# Side-chain edits at the interface of a CysA minibinder

A loop tryptophan, two positions from a phenylalanine, marks a largely hydrophobic site on CysA, the sulfate/thiosulfate import ATP-binding protein from Bacillota. Variants of a 76-residue minibinder are compared at this site. All structures and binding effects are computed, not measured.

Target sequence: MPNPKLEIINVSMKYHTLSGETEAVHDFSLIVDEGEFISIVGPSGCGKSTILSMISGLLKPSSGKIFLDGMPITGTTSKIGYVFQKDVLFEWRTIEQNVMLGLEIQHQTTPEQKTLVYDMLEKYGLLSFKNYYPRQLSGGMRQRVALIRTLATNPDLLLLDEPFSALDYQTRLAVSDEISTILKQEQKTAVLVTHDISDVIYSS

Starting binder: MTEEEIFEAKKKRVRELIKKYKKKYGTKYNSVLDIILLELKDKKSELVIQSVLILIMPNFDKEIFKILKEIYKILQ

Backbone model:
């Protein structure tokens, strides 16, 4: 019997603020199978980003357990990729330099890994822009670059934190379709959080 | 203090910390530390924090991980 890719068991998170104790997440459970896309929809401030922070290992839950491939999450791991609400591209680096960043940090910039990244840029229509800077790209192209940057280290699980909220409506529809296609083609498991049901990505 | 003044103070602490670690480790971590120095010049605090998180997630070397977590905590 295969383990779920991600298993969240009765996770809660409490914060102490000036106005008292606030429970950002209460008794949350979720199971995500390999290759599954799950969307969490809720209003701004309902604890969605707190959930992603706990999954990523940046924040330890107040109670409960989180497992990735059956192993407890005890800190950050290269097996988890995070796509932020803003694309967070480094404006003074080229597109190539942005997408290679994770491999650079890991000291894994071999010719073989560089070829894999170039193949991904070509597959998704960005290779001809590799020497461009982020300000030369559309918002939708920037989001594709940010996703490819995250994919370059070959993570097992992707966390997407309101990835379309900064885009106009027409661009959101197109980019949502492109992101869904990329995740499907790369056979990735993903958890997306959003306050807008129109941003939901389906795994079918 | 204003949020801008608080953030300027945090940037000063981060620059001092980076200077300390460059002295301690030489050029070993410059590729990461210089990215942070450049991001501090022109970006708002929340964007710099996200930039630091991007640098943390690959998590290859235990020492750079500790350095980046220290920077992250200062910027929060």
């Amino acid at each position: 019997m295969p383990n779920p890719k991600l298993e969240i068991i009765n996770v809660s998170m409490k914060y102490h603020t000036l106005s008292g104790e606030t429970e950002a997440v209460h008794d949350f459970s979720l199971i995500v199978d390999e290759g599954e896309f799950i969307s969490i929809v809720g209003p701004s401030g309902c604890g969605k980003s707190t959930i992603l922070s706990m999954i990523s290992g940046l924040l330890k839950p107040s109670s409960g357990k989180i497992f990735l491939d059956g192993m407890p999450i005890t800190g950050t791991t290269s097996k988890i990729g995070y796509v932020f609400q803003k694309d967070v591209l480094f404006e003074w680096r080229t597109i190539e330099q942005n997408v290679m960043l994770g491999l650079e940090i890991q000291h894994q910039t071999t010719p073989e890994q560089k070829t894999l990244v170039y193949d991904m840029l070509e597959k998704y229509g960005l290779l001809s822009f590799k020497n461009y800077y982020p300000r030369q790209l559309s918002g939708g192209m920037r989001q594709r670059v940010a996703l490819i940057r995250t994919l370059a280290t070959n993570p097992d699980l992707l966390l997407l934190d309101e990835p379309f909220s900064a885009l106009d409506y027409q661009t959101r529809l197109a980019v949502s379709d492109e992101i869904s296609t990329i995740l499907k083609q790369e056979q990735k498991t993903a958890v997306l959080v959003t306050h807008d049901i129109s941003d939901v990505i389906y795994s079918s | 203090m204003t949020e801008e003044e608080i953030f300027e103070a945090k940037k000063k602490r981060v620059r001092e910390l980076i200077k300390k670690y460059k002295k301690k480790y030489g050029t070993k971590y410059n590729s990461v530390l210089d990215i942070i120095l450049l991001e501090l010049k022109d970006k708002k605090s929340e964007l710099v924090i996200q930039s630091v998180l991007i640098l943390i997630m690959p998590n290859f070397d235990k020492e750079i991980f500790k350095i980046l977590k220290e920077i992250y905590k200062i910027l929060q």

Target residues are labelled as such; all others belong to the binder.

## Round 1: L53F and P58F

With L53F and P58F, the modelled complex seems about as tightly bound. In helix 3, F53 keeps leucine's contacts with target L58 and F84 and adds target Y82. In the following loop, F58 retains the backbone hydrogen bond to target Q106 and reaches target L101, R149 and T153. L55 loses target L101, which may offset these gains. The start remains the running best.

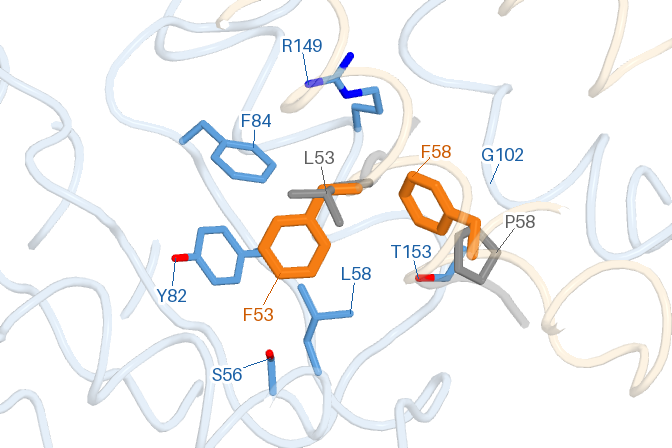
L53F and P58F near target Y82, F84 and R149, with old side chains gray, new ones orange and target residues blue. The close-ups each come from a single predicted structure, whose polar contacts are dashed; the description keeps to bonds found in a majority of the models.

## Round 2: E39I and L53F

The E39I and L53F variant is a stronger predicted binder than the running best. In helix 2, I39 still touches target F90 and replaces glutamate's hydrogen bond to target W92 with packing. F53 again adds target Y82. A nonpolar side chain plausibly suits the aromatic pair better than a charge, although E39I is not tested alone. Both edits carry forward.

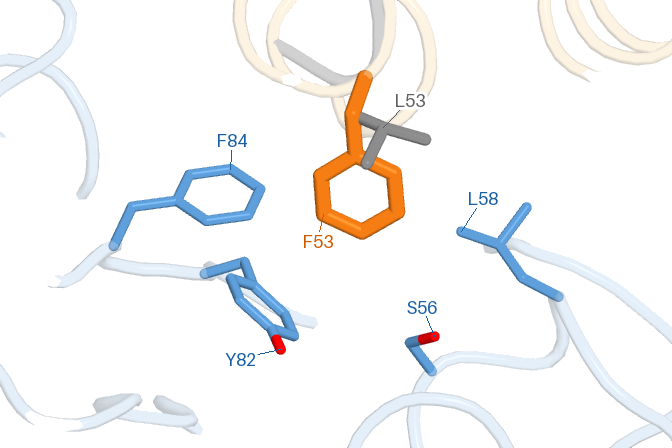
L53F beside target L58, Y82 and F84.

## Round 3: I56H

Predicted engagement of the target by the I56H variant wanes sharply. I56, in helix 3, rests against target L58 and T76, whereas the variant cannot be placed reliably. A polar ring probably fits this aliphatic position poorly. I56 stays.

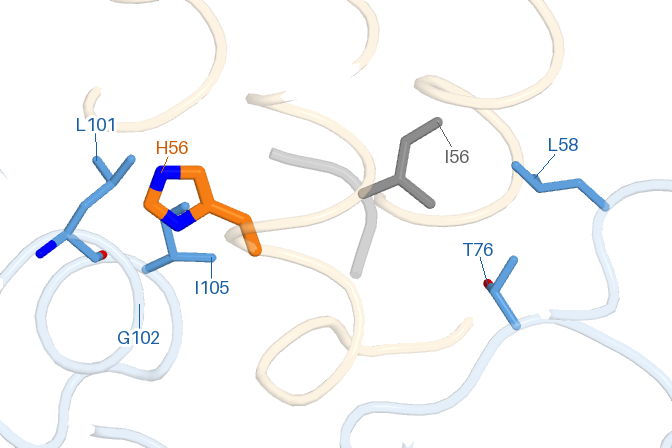
I56H, overlaid on the earlier pose, near target L58 and T76.

## Round 4: S51Y and L55Y

The complex bearing S51Y and L55Y is predicted to be far looser than with the running best. Both original helix 3 residues touch target F90, and L55 also meets target L101. No dependable binding mode emerges for the variant, perhaps because one or both tyrosines crowd this face. Neither is kept.

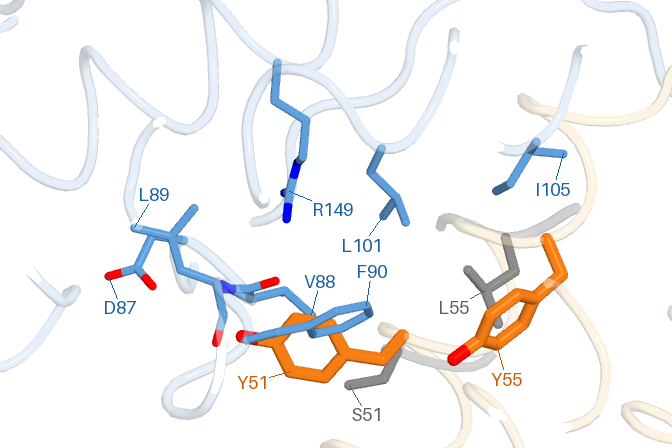
S51Y and L55Y, overlaid on the earlier pose, near target F90 and L101.

## Round 5: F53V

Put simply, F53V is predicted to make the binder stick more tightly. Valine gives up target Y82 but still meets target L58 and F84. The ring's extra contact thus appears dispensable, and a compact hydrophobic group may sit more comfortably here. V53 carries forward.

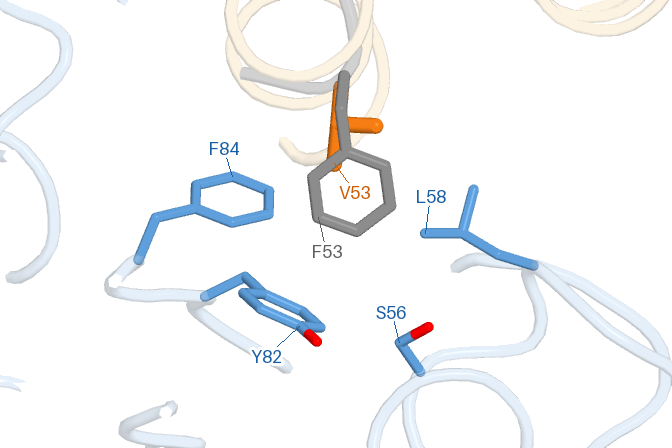
F53V beside target L58, Y82 and F84.

## Round 6: I54M and Y72R

With I54M and Y72R, the modelled complex seems much more loosely bound. I54, in helix 3, lies against target F84, V88 and R149, while Y72, in helix 4, grazes target L58. The variant's placement is uncertain. Losing isoleucine's branched shape or adding a charge could be responsible, and both edits are dropped.

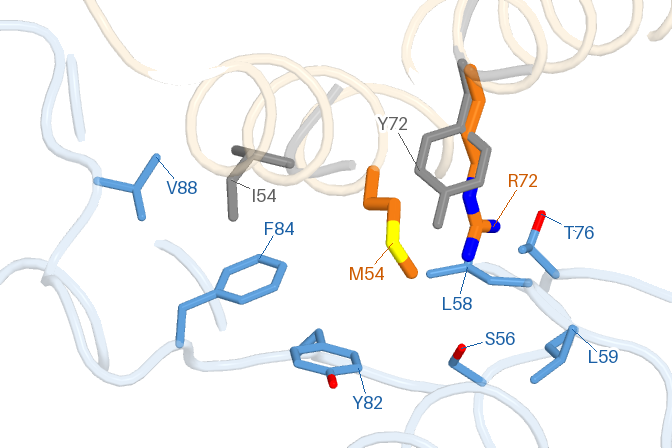
I54M and Y72R, overlaid on the earlier pose, near target L58, F84 and V88.

## Round 7: I54A and N59H

The I54A and N59H variant is a far weaker predicted binder than the running best, and its contacts cannot be assigned. Alanine is probably too short to span target F84, V88 and R149 as I54 does. Loop residue N59 only brushes target I105, but its replacement may also contribute. Neither edit is kept.

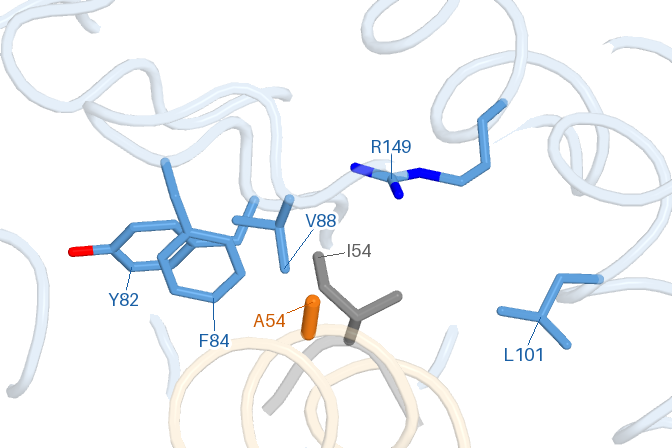
I54A beside target F84, V88 and R149.

## Round 8: L47W and L55F

Computed engagement by the L47W and L55F variant falls steeply. In helix 3, L47 meets target V88, and L55 meets target F90, L101 and I105. The variant finds no convincing orientation. As in round 4, added aromatic bulk may keep the helix from seating. Both leucines stay.

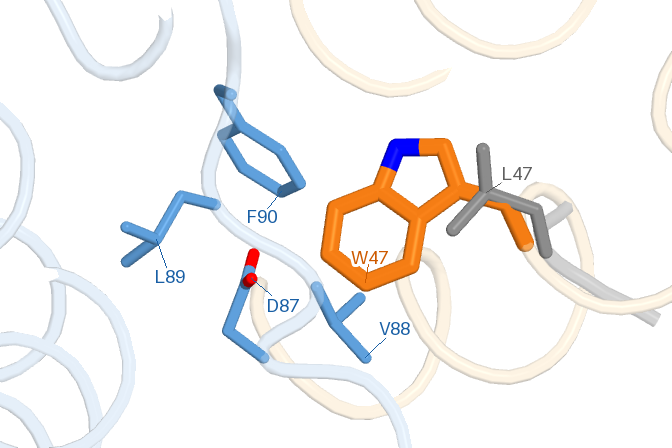
L47W, overlaid on the earlier pose, near target V88 and F90.

## Round 9: P58K and Y72F

The complex bearing P58K and Y72F is expected to be much looser than with the running best. P58 nestles against target G102, I105 and Q106, while Y72 skims target L58. The new contacts are unresolved. A charge in proline's largely nonpolar niche is a plausible cause, though the edits are not separated. Both are dropped.

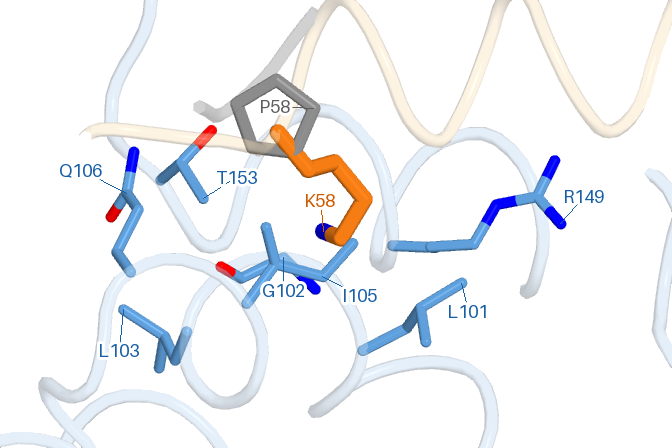
P58K, overlaid on the earlier pose, near target G102, I105 and Q106.

## Round 10: I39F and P58T

In short, I39F and P58T are predicted to make the binder stick far less tightly. F39 touches target F90 and W92, where I39 in the running best reaches only the former. T58 keeps target G102 and the backbone hydrogen bond but loses packing against target I105 and Q106. The binder shifts, parting I54 from target R149 and L55 from target L101, which likely outweighs the added contact. Neither edit is kept.

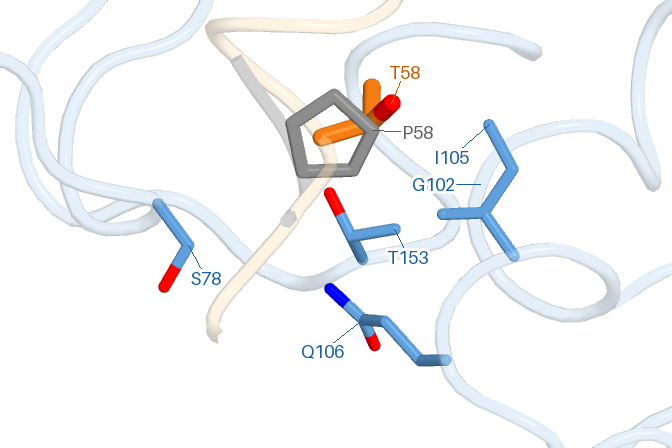
P58T beside target G102, I105 and Q106.

## Round 11: M57E and F65D

With M57E and F65D, the modelled complex seems far more loosely bound. M57, ending helix 3, contacts target S56, T76 and I80, and its backbone hydrogen-bonds to that of target S78. E57 meets only target Y82. In helix 4, D65 retains little of phenylalanine's contact with target T76. Carboxylates appear to be poor substitutes for this packing, and both are dropped.

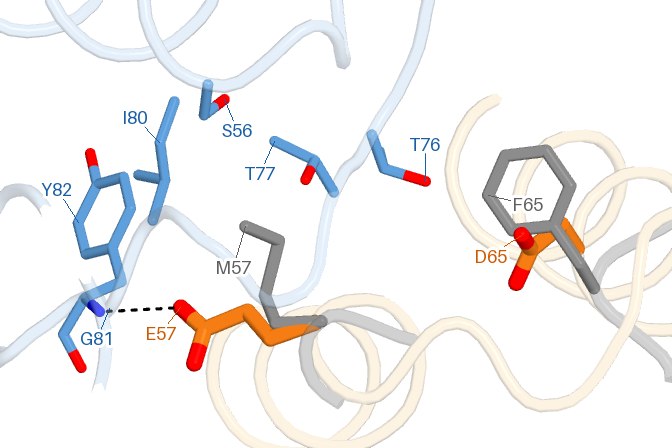
M57E and F65D near target T76, I80 and Y82.

## Round 12: F60Q

The F60Q variant is a stronger predicted binder than the running best. Loop residue F60 lies against target S78 and Q106; glutamine keeps the latter contact, and M57 gains target L58. An amide may suit these polar neighbours better than a phenyl ring, though the contacts alone do not explain the gain. Q60 carries forward.

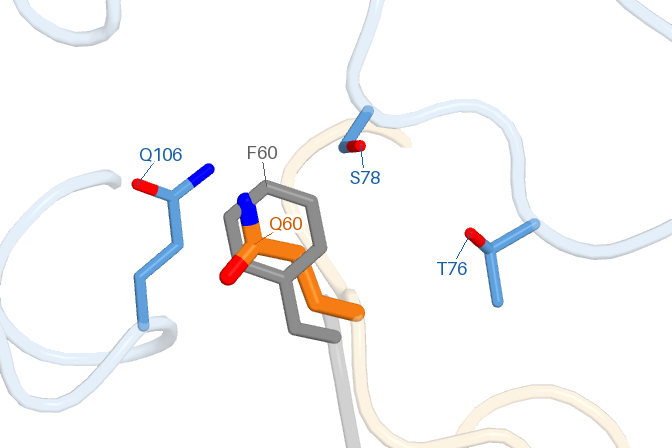
F60Q beside target T76, S78 and Q106.

## Round 13: S31F and F65L

Predicted engagement by the S31F and F65L variant intensifies. S31, in helix 2, makes no lasting contact, whereas F31 reaches target L101 and E104. F65 covers target G75, T76 and T77, while L65 only grazes target T76. Elsewhere, I35 gains target W92, and I56 and M57 gain target T76; V32 loses target I105, and M57 loses target L58 and a backbone hydrogen bond to target T77. The benefit could reflect the new ring, resettling around the smaller leucine, or both. Both edits carry forward.

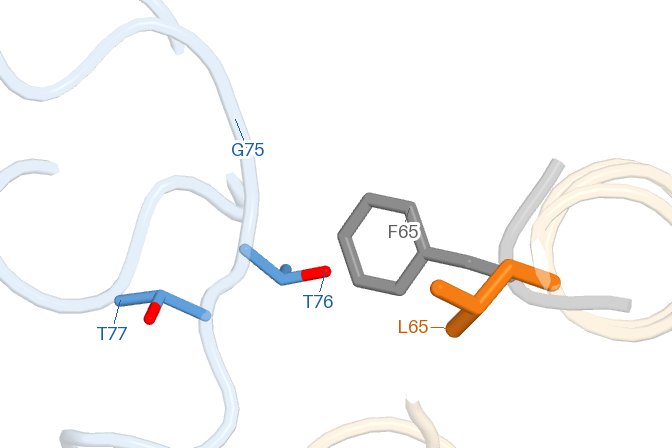
F65L beside target G75, T76 and T77.

## Round 14: L55F and M57H

The complex bearing L55F and M57H is predicted to be far looser than with the running best. F55 keeps target F90 and L101 and adds target I105. H57, however, leaves target S56, T76 and I80 and merely brushes target I105 and Q106. Lost methionine packing may explain the drop, although L55F also features in the weak round 8 variant. Neither edit is kept.

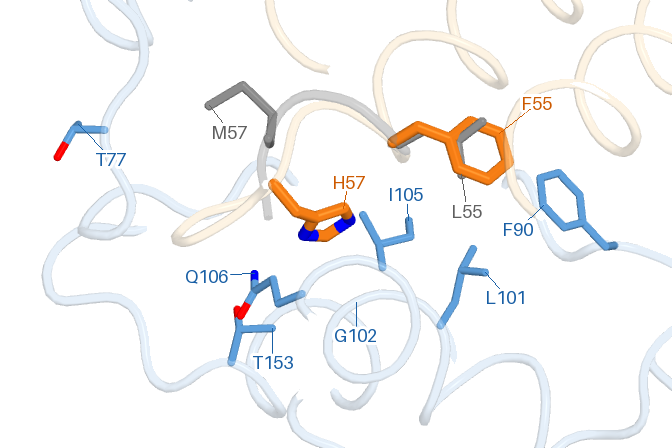
L55F and M57H near target F90, L101, I105 and Q106.

## Round 15: I35T and L38N

Put simply, I35T and L38N are expected to leave the binder sticking much as before. In helix 2, T35 keeps target F90 but loses target W92, which N38 touches just as leucine does. These positions seem to tolerate modest polar groups. The running best is unchanged.

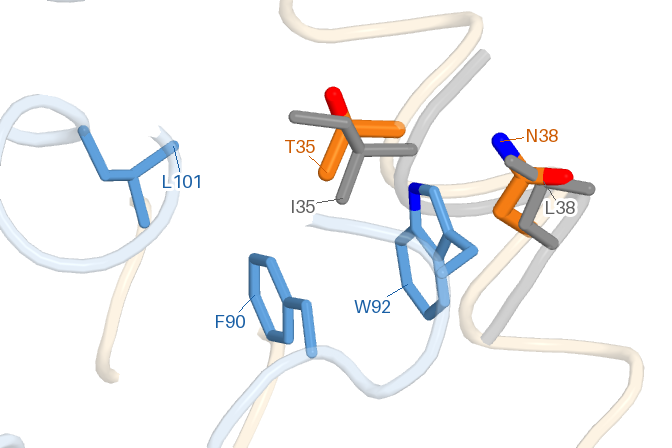
I35T and L38N beside target F90 and W92.

## Round 16: S51G and K69N

With S51G and K69N, the modelled complex seems about as tightly bound. Serine's packing against target F90 gives way to glancing contacts with target V88 and F90. In helix 4, N69 loses lysine's hydrogen bond and packing with target T76. I54 gains target F90, perhaps compensating, while I35 loses target W92. Neither edit is kept.

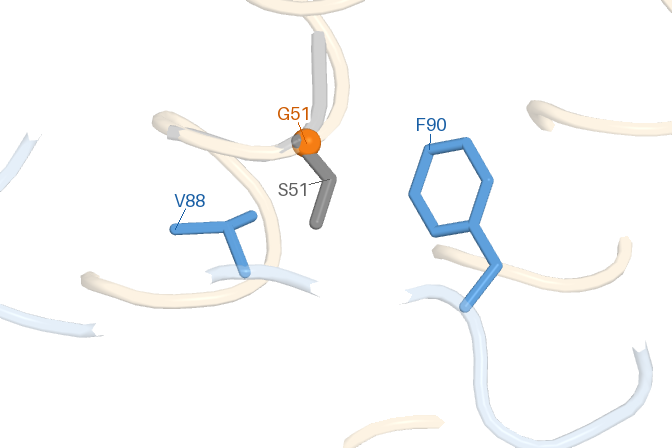
S51G beside target V88 and F90.

## S31F, E39I, L53V, F60Q and F65L together

The overall best is the round 13 design. It has a confidently modelled interface and is predicted to bind far better than the start.

Final binder: MTEEEIFEAKKKRVRELIKKYKKKYGTKYNFVLDIILLILKDKKSELVIQSVVILIMPNQDKEILKILKEIYKILQ

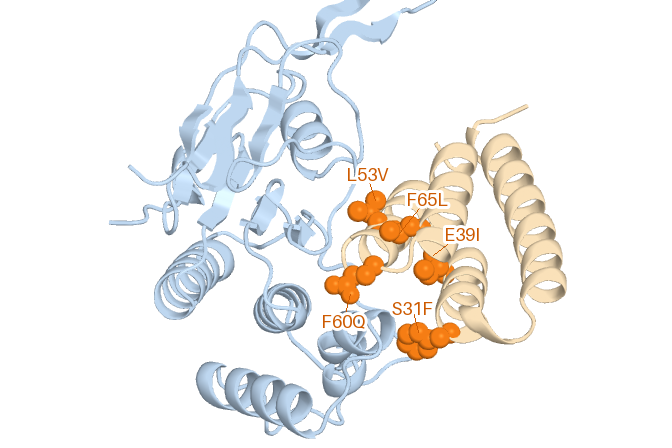
The final complex, with the target pale blue, the binder pale orange and side chains that differ from the start as orange spheres.

## What the target wants from a binder

The predictions favor an aliphatic face on helix 3: compact V53 against target L58 and F84, I54 against target F84, V88 and R149, L55 against target F90 and L101, I56 against target L58 and T76, and M57 against target S56, T76 and I80. In the loop, they favor a nonpolar residue at 58, where proline serves and phenylalanine appears tolerated, and glutamine at 60, which hydrogen-bonds to target S78 in the final model. Hydrophobic F31, I39 and L65 are also favored, each as part of a paired edit. Positions 35, 38 and 69 appear permissive, as does 51 while it stays small.

The predictions argue against histidine at 56. On evidence from paired edits only, they also disfavor aromatic bulk at 47, 51 and 55, replacement of I54 or M57, lysine or threonine at 58, and aspartate at 65.